# Editing a minibinder against a bacterial TUDOR domain protein

The target is the bacterial hypervirulence associated protein TUDOR domain-containing protein.

Target sequence: MSDFKKGDHVEWNSEAGMVRGVIRKIHTEDVEFKGRMRRCSKEEPQYEIESDKTGHMAMHKGSALKKID

Starting binder sequence: SKEAKEIITKKFLAQVKEAEEAGKKASAKPEGKVTLKATLRGYYLVFTTDGLVYVWAPNGNVYALKLSDTLFDELFDVVTQ

Computed backbone of the complex, before any changes:
Amino acid sequence: MSDFKKGDHVEWNSEAGMVRGVIRKIHTEDVEFKGRMRRCSKEEPQYEIESDKTGHMAMHKGSALKKID
Amino acid sequence: SKEAKEIITKKFLAQVKEAEEAGKKASAKPEGKVTLKATLRGYYLVFTTDGLVYVWAPNGNVYALKLSDTLFDELFDVVTQ
Repeated sequence: MSDFKKGDHVEWNSEAGMVRGVIRKIHTEDVEFKGRMRRCSKEEPQYEIESDKTGHMAMHKGSALKKID
Repeated sequence: SKEAKEIITKKFLAQVKEAEEAGKKASAKPEGKVTLKATLRGYYLVFTTDGLVYVWAPNGNVYALKLSDTLFDELFDVVTQ
């Protein structure tokens, strides 16, 4: 069950440290992202997030995200 | 940023070294559909839709790495940008 919606400001751990961004897309069906298939469902959606600092897109399950005020 | 790219590259190279030390050579034929071919630090990389990165090392050995989702995606960014 998803706790996030488009426009939420979130943070997550990248390999280079904590980063922040805004949720732009919510995927509830399988989708290709950065060269591989990402398994998505209504029960376990994945979120496409635009990084505040770089504008690069990331994709994460809700369990990897923390909503920030 | 150049600093983030270097951190990601070093983490990737550590995964290659770990595979080398474990003796986990792979077939030179990727099992999944190829989505990207790239080079990095003298290694030849083949990304597949199944989430594996096949790596040809300068020594001629081939490894198939199952990277974390985050490292896979960020390595993909490093080699495409």

All structures and binding outcomes described here are computed predictions, and none has been measured.

## Mutant 1

With p.Leu71Asp + p.Phe76Arg, predicted binding is greatly reduced relative to the parent, here the starting design. In the parent's second helix, Leu71 rests against target Glu15, and Phe76 against target Lys34 and Gly35. The mutant cannot be placed reliably on the target. Each edit puts a charge near a like charge, so repulsion is plausible, though their effects cannot be separated.

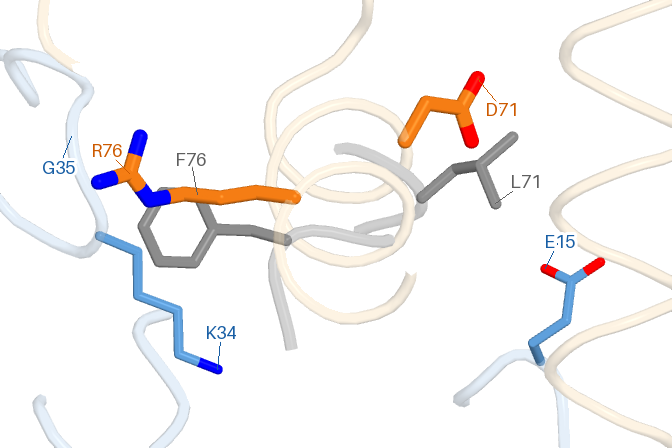
The p.Leu71Asp + p.Phe76Arg edits, with old side chains in gray, new ones in orange, and target Glu15, Lys34 and Gly35 in blue. Throughout, dashed lines are the polar contacts of just the one model drawn; the text counts only contacts that most of the models share.

## Mutant 2

The pair p.Phe76Gly + p.Asp77Ser underperforms badly in silico. The edits remove the ring covering target Lys34 and Gly35, along with the acid that forms a salt bridge to that lysine. No dependable bound arrangement emerges. Glycine may also loosen the helix.

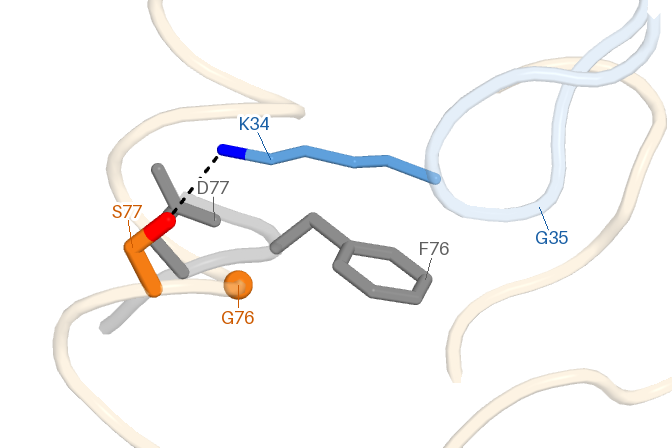
The p.Phe76Gly + p.Asp77Ser edits beside target Lys34 and Gly35.

## Mutant 3

Combining p.Thr35Tyr + p.Asp77Trp is expected to hurt severely. Binder Thr35, on the first strand, hydrogen-bonds to the backbone of target Gly35, while binder Asp77 pairs with target Lys34. Bulky aromatics may be unable to reproduce these short polar links, but the mutant's placement is too uncertain to tell.

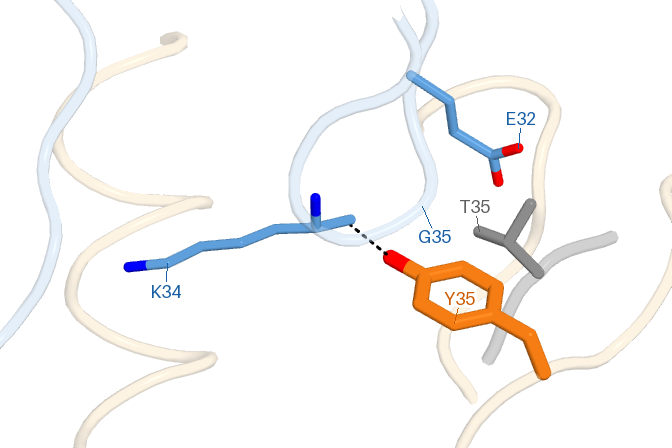
The p.Thr35Tyr edit near target Glu32, Lys34 and Gly35.

## Mutant 4

Predicted binding drops sharply with p.Leu71Phe + p.Asp73Leu. The parent's Asp73 forms salt bridges with target Arg36 and Arg38, which leucine cannot do, and phenylalanine adds bulk where binder Leu71 meets target Glu15. Either change could explain why no convincing complex is found.

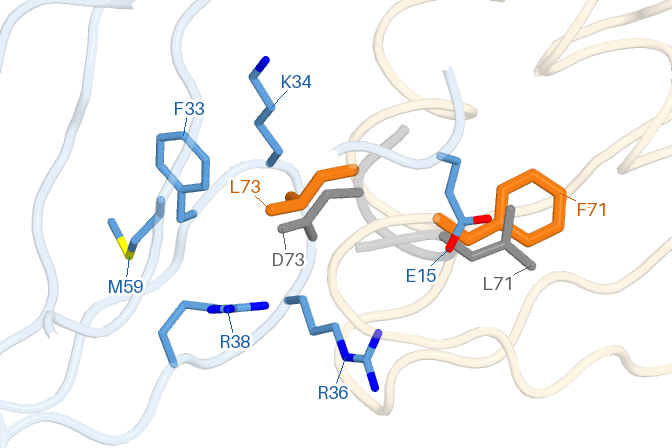
The p.Leu71Phe + p.Asp73Leu edits with target Glu15, Phe33, Lys34, Arg36, Arg38 and Met59.

## Mutant 5

The mutant carrying p.Pro58Lys + p.Phe72Met outperforms the parent in silico. Binder position 58 lies in a loop, with no lasting target contact before or after. On the second helix, Met72 lies against target Arg36, as phenylalanine does in the parent. Binder Asp69 shifts its packing from target Arg36 to Arg38, and binder Ser68 loses its hydrogen bond to target Glu15. Flexible methionine may suit the arginine better, but neither edit can be credited alone. Both pass into the new parent.

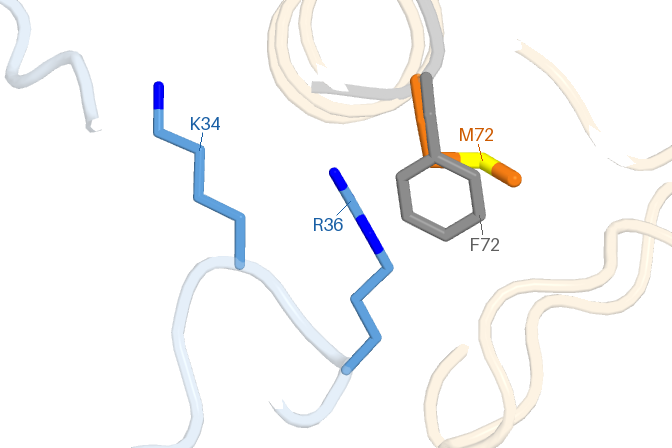
The p.Phe72Met edit beside target Lys34 and Arg36.

## Mutant 6

With p.Phe76Trp, predicted binding is improved. In the current parent, Phe76 contacts only target Lys34, whereas tryptophan spans both Lys34 and Gly35. The broader ring probably covers this target loop more fully, since glycine leaves the backbone exposed. Binder Asp77 also moves its packing from target Lys34 to His56. This mutant becomes the parent.

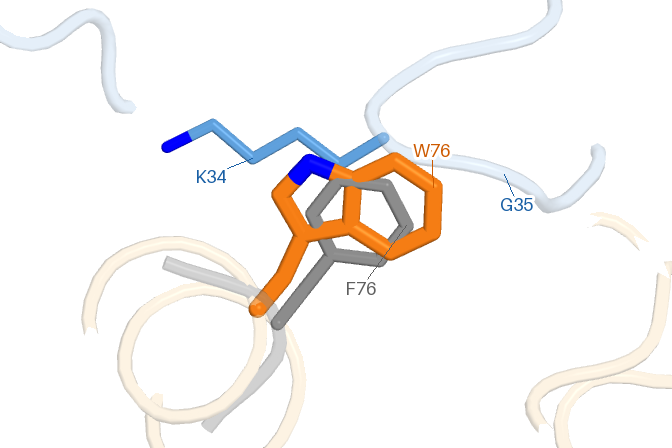
The p.Phe76Trp edit with target Lys34 and Gly35.

## Mutant 7

The edit p.Ser68Pro leaves predicted binding about the same. Binder Ser68, in the loop before the second helix, now only grazes target Glu15, and proline makes no persistent contact. There seems to be little to lose here. The parent keeps serine.

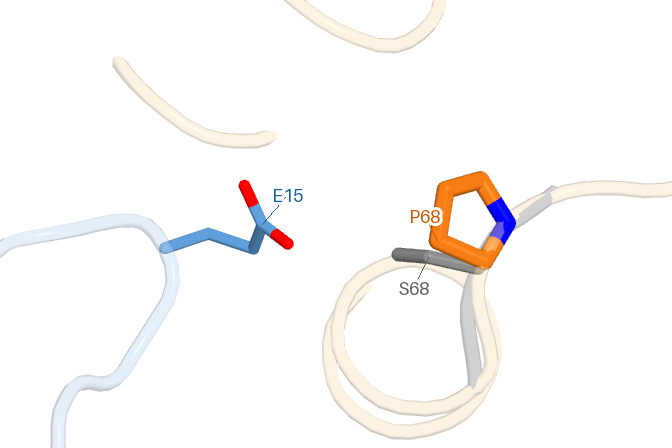
The p.Ser68Pro edit near target Glu15.

## Mutant 8

Together, p.Ile7His + p.Asp77His are expected to hurt greatly. In the parent, Ile7 on the first helix touches target Ala16, while Asp77 pairs with target Lys34 and leans on His56. The mutant has no trustworthy modelled position. Losing a nonpolar contact, a negative charge or both could be responsible.

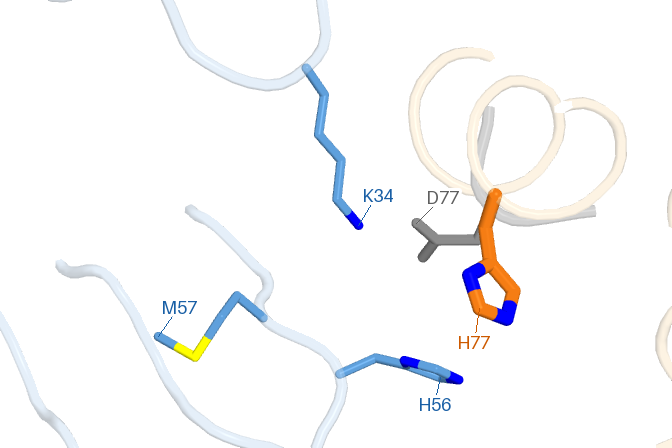
The p.Asp77His edit with target Lys34, His56 and Met57.

## Mutant 9

Predicted binding is essentially unchanged by p.Pro30Tyr. Neither residue at this binder loop position holds a contact with the target, which likely explains the indifference. The edit is not retained.

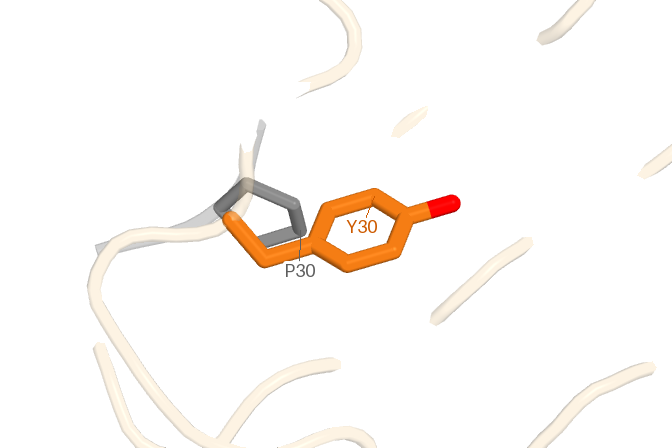
The p.Pro30Tyr edit, with no target residue near enough to draw.

## Mutant 10

The p.Asp69Gly mutant underperforms in silico. At the start of the binder's second helix, Asp69 forms salt bridges with target Arg36 and Arg38, plus a backbone hydrogen bond to Arg36. Glycine merely brushes that residue, and binder Asp73 loses contact with target Phe33. New packing between binder Ile8 and target Glu15 apparently cannot offset the missing charge pairing.

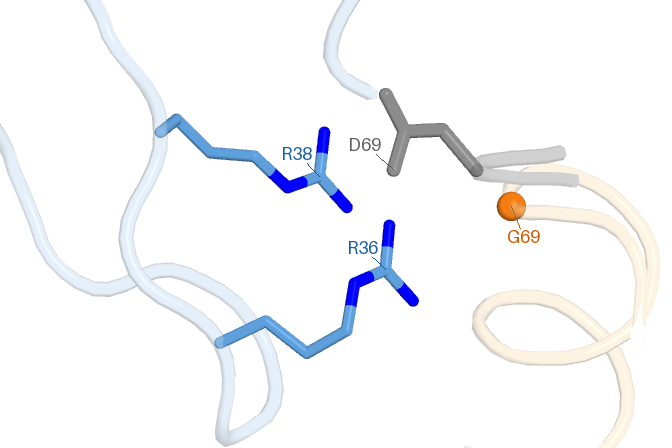
The p.Asp69Gly edit beside target Arg36 and Arg38.

## Mutant 11

With p.Asp73Asn + p.Glu74Lys, predicted binding falls steeply. Asparagine removes the charge that binder Asp73 offers target Arg36 and Arg38. Lysine reverses the charge of binder Glu74, which lies against target Ser14 and Glu15 and hydrogen-bonds to the latter's backbone. With the edits made together and no reliable complex, the loss cannot be assigned to either.

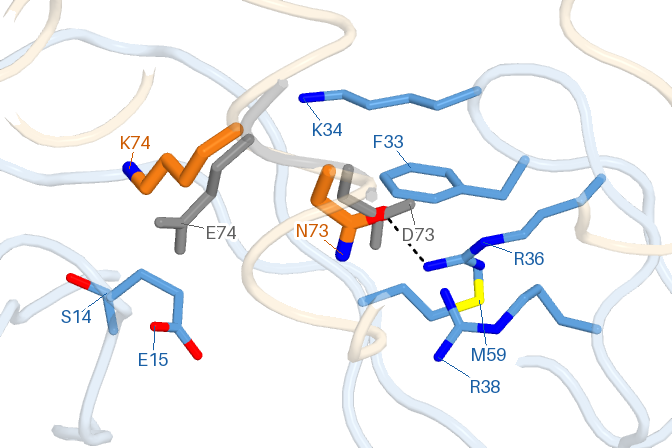
The p.Asp73Asn + p.Glu74Lys edits with target Ser14, Glu15, Phe33, Lys34, Arg36, Arg38 and Met59.

## Mutant 12

The p.Glu74Gln mutant performs much like the parent in silico. Glutamine keeps the hydrogen bond to the backbone of target Glu15 and the packing on that residue, though not on Ser14. Binder Ile8 gains contact with target Glu15 and Ala16. A negative charge thus seems dispensable at binder position 74, but the parent stays as it is.

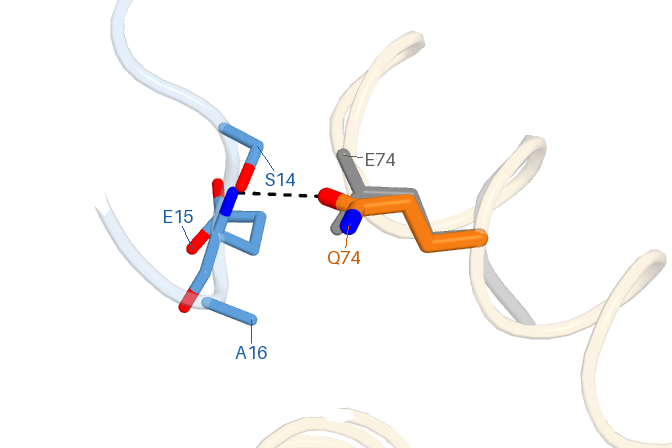
The p.Glu74Gln edit near target Ser14, Glu15 and Ala16.

## Mutant 13

Lengthening an acid with p.Asp77Glu is expected to hurt. Glutamate keeps the salt bridge to target Lys34 and the contact with His56, adding packing on the former and a hydrogen bond to the latter. Binder Asp69, however, stops packing against target Arg38. These contacts do not clearly explain the decline.

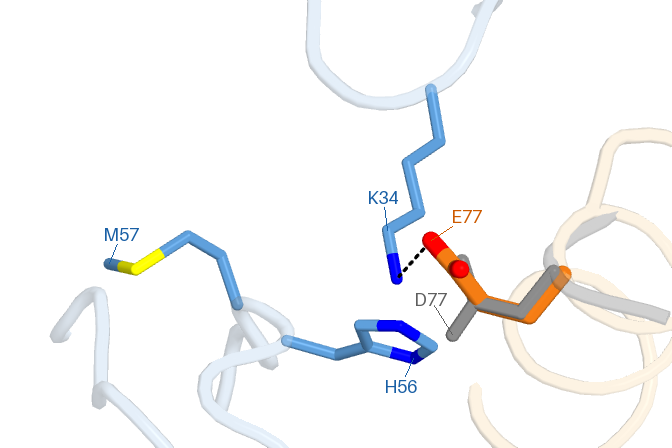
The p.Asp77Glu edit beside target Lys34, His56 and Met57.

## Mutant 14

The pair p.Ile7Leu + p.Gln81His makes little difference to predicted binding. Leucine takes over the contact with target Ala16, and histidine at the binder's C-terminus takes over the one with target His56. Both appear to be adequate substitutes, though neither is carried forward.

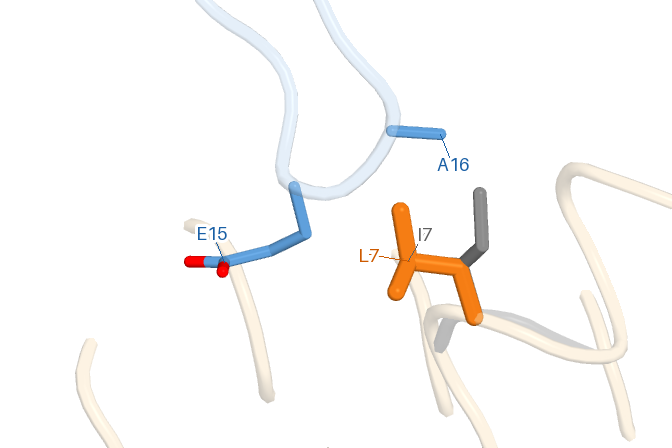
The p.Ile7Leu edit with target Glu15 and Ala16.

## Mutant 15

Predicted binding is reduced by p.Trp76Arg. Arginine still touches target Lys34 and hydrogen-bonds to its backbone, but gives up tryptophan's coverage of Gly35. Binder Asp69 also loses its packing against target Arg38. A slender, positive side chain probably suits this lysine-bearing loop less well than a broad ring.

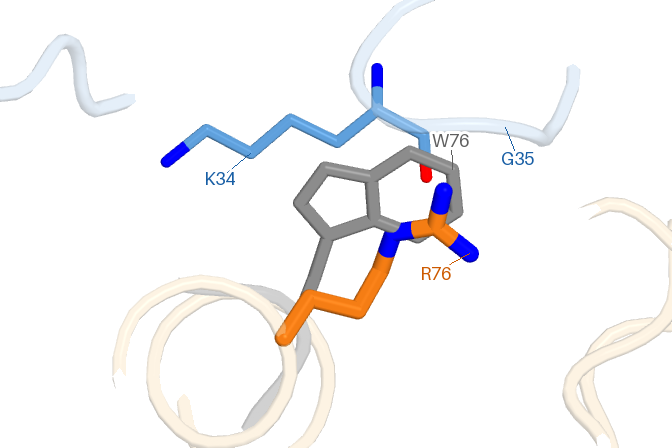
The p.Trp76Arg edit near target Lys34 and Gly35.

## Mutant 16

The edit p.Met72Trp is expected to help. Tryptophan preserves methionine's contact with target Arg36 and adds a hydrogen bond to the backbone of target Lys34. Binder Asp69 regains packing on target Arg36, and binder Leu71 gains a backbone hydrogen bond to target Glu15. The advantage may come from the indole NH, a donor that both methionine and phenylalanine side chains lack. This mutant becomes the parent.

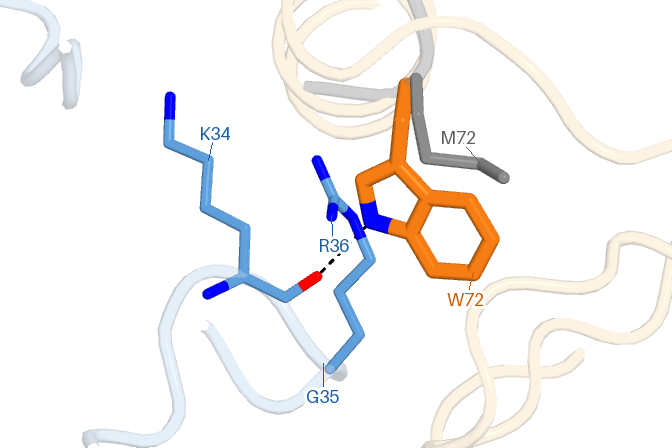
The p.Met72Trp edit with target Lys34, Gly35 and Arg36.

## Mutant 17

With p.Asp77Leu, the binder underperforms in silico. Leucine touches target Lys34 and His56 but cannot form aspartate's salt bridge, and binder Gln81 loses contact with target His56. Since glutamate also falls short here, the position seems to favor both a negative charge and a short side chain.

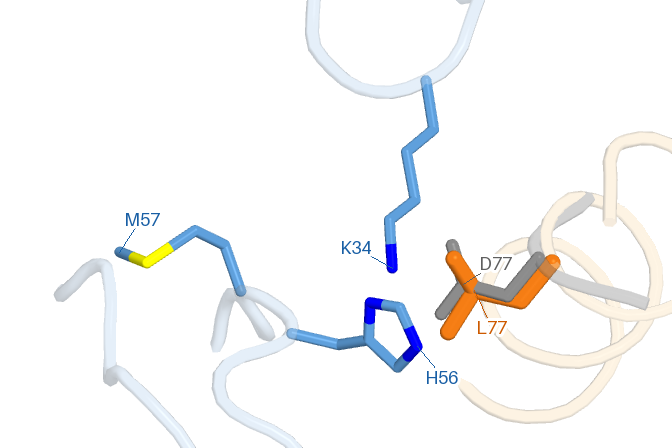
The p.Asp77Leu edit beside target Lys34, His56 and Met57.

## Mutant 18

A large reduction in predicted binding follows p.Ile7Asp. Isoleucine rests on target Ala16, whereas aspartate finds no stable partner. Binder Asp69, Thr70 and Gln81 lose packing on target Arg38, Ser14 and His56, respectively, although binder Ile8 and Thr70 gain contacts with target Glu15. A charge at this nonpolar spot may unsettle the wider interface.

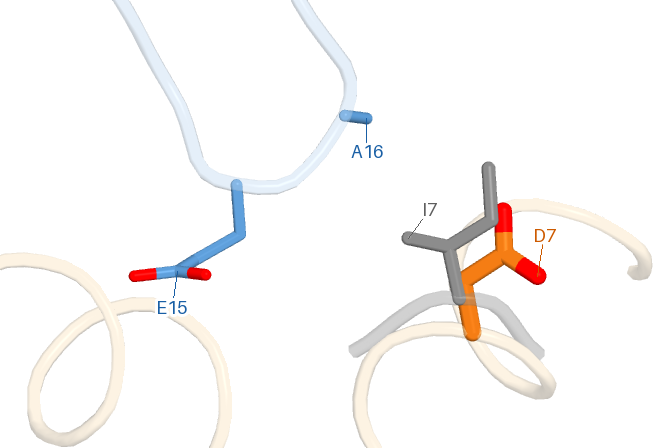
The p.Ile7Asp edit near target Glu15 and Ala16.

## Mutant 19

Under p.Gln81Asn, predicted binding is about unchanged. Glutamine lies against target His56, while the shorter asparagine scarcely reaches it, suggesting that this terminal contact contributes little. The parent keeps glutamine.

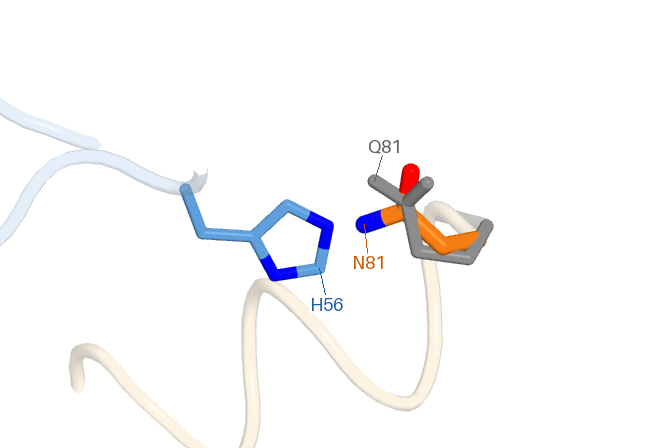
The p.Gln81Asn edit with target His56.

## The resulting design

The best design overall is mutant 16, which carries p.Pro58Lys + p.Phe72Trp + p.Phe76Trp relative to the start. It far outperforms the starting design in silico, and its interface is modelled with confidence.

Final binder sequence: SKEAKEIITKKFLAQVKEAEEAGKKASAKPEGKVTLKATLRGYYLVFTTDGLVYVWAKNGNVYALKLSDTLWDELWDVVTQ

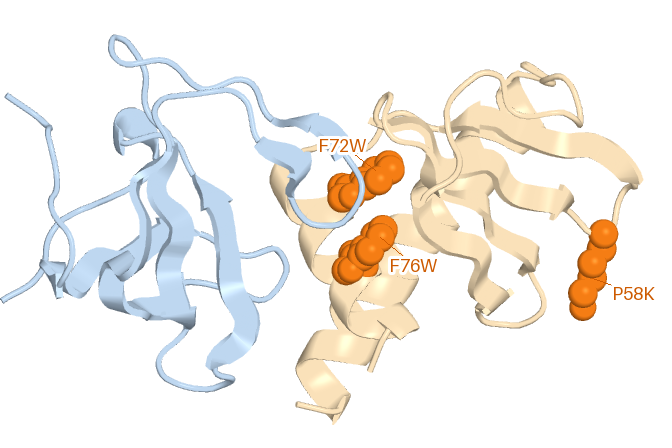
The whole final complex, with the target in pale blue, the binder in pale orange, and side chains that differ from the start as orange spheres.

## What this target wants from a binder

The predictions favor a binder whose second helix presents acids and broad aromatic rings to the target's basic stretch from Lys34 to Arg38. Binder Asp69 and Asp73 pair with target Arg36 and Arg38, although Asp73 is never edited alone. Binder Asp77 pairs with target Lys34 and is preferred over both glutamate and leucine. Tryptophan is the favored residue among those tried at binder positions 72 and 76: the first lies on target Arg36 and bonds to the Lys34 backbone, while the second covers target Lys34 and Gly35.

At the target loop from Ser14 to Ala16, the predictions favor an aliphatic residue, isoleucine or leucine, at binder position 7, and accept either glutamate or glutamine as the hydrogen-bonding partner at 74. Binder Lys11, Thr70 and Leu71 also meet this loop, and binder Thr35 bonds to target Gly35, but their individual contributions are untested. Binder positions 30, 68 and 81 tolerate the substitutions tried.

The predictions argue against placing an acid at binder position 7, removing the aspartates that face the target's basic residues, or trading the ring at 76 for arginine. They also caution against judging by contacts alone, since glutamate at 77 adds interactions yet lowers predicted binding.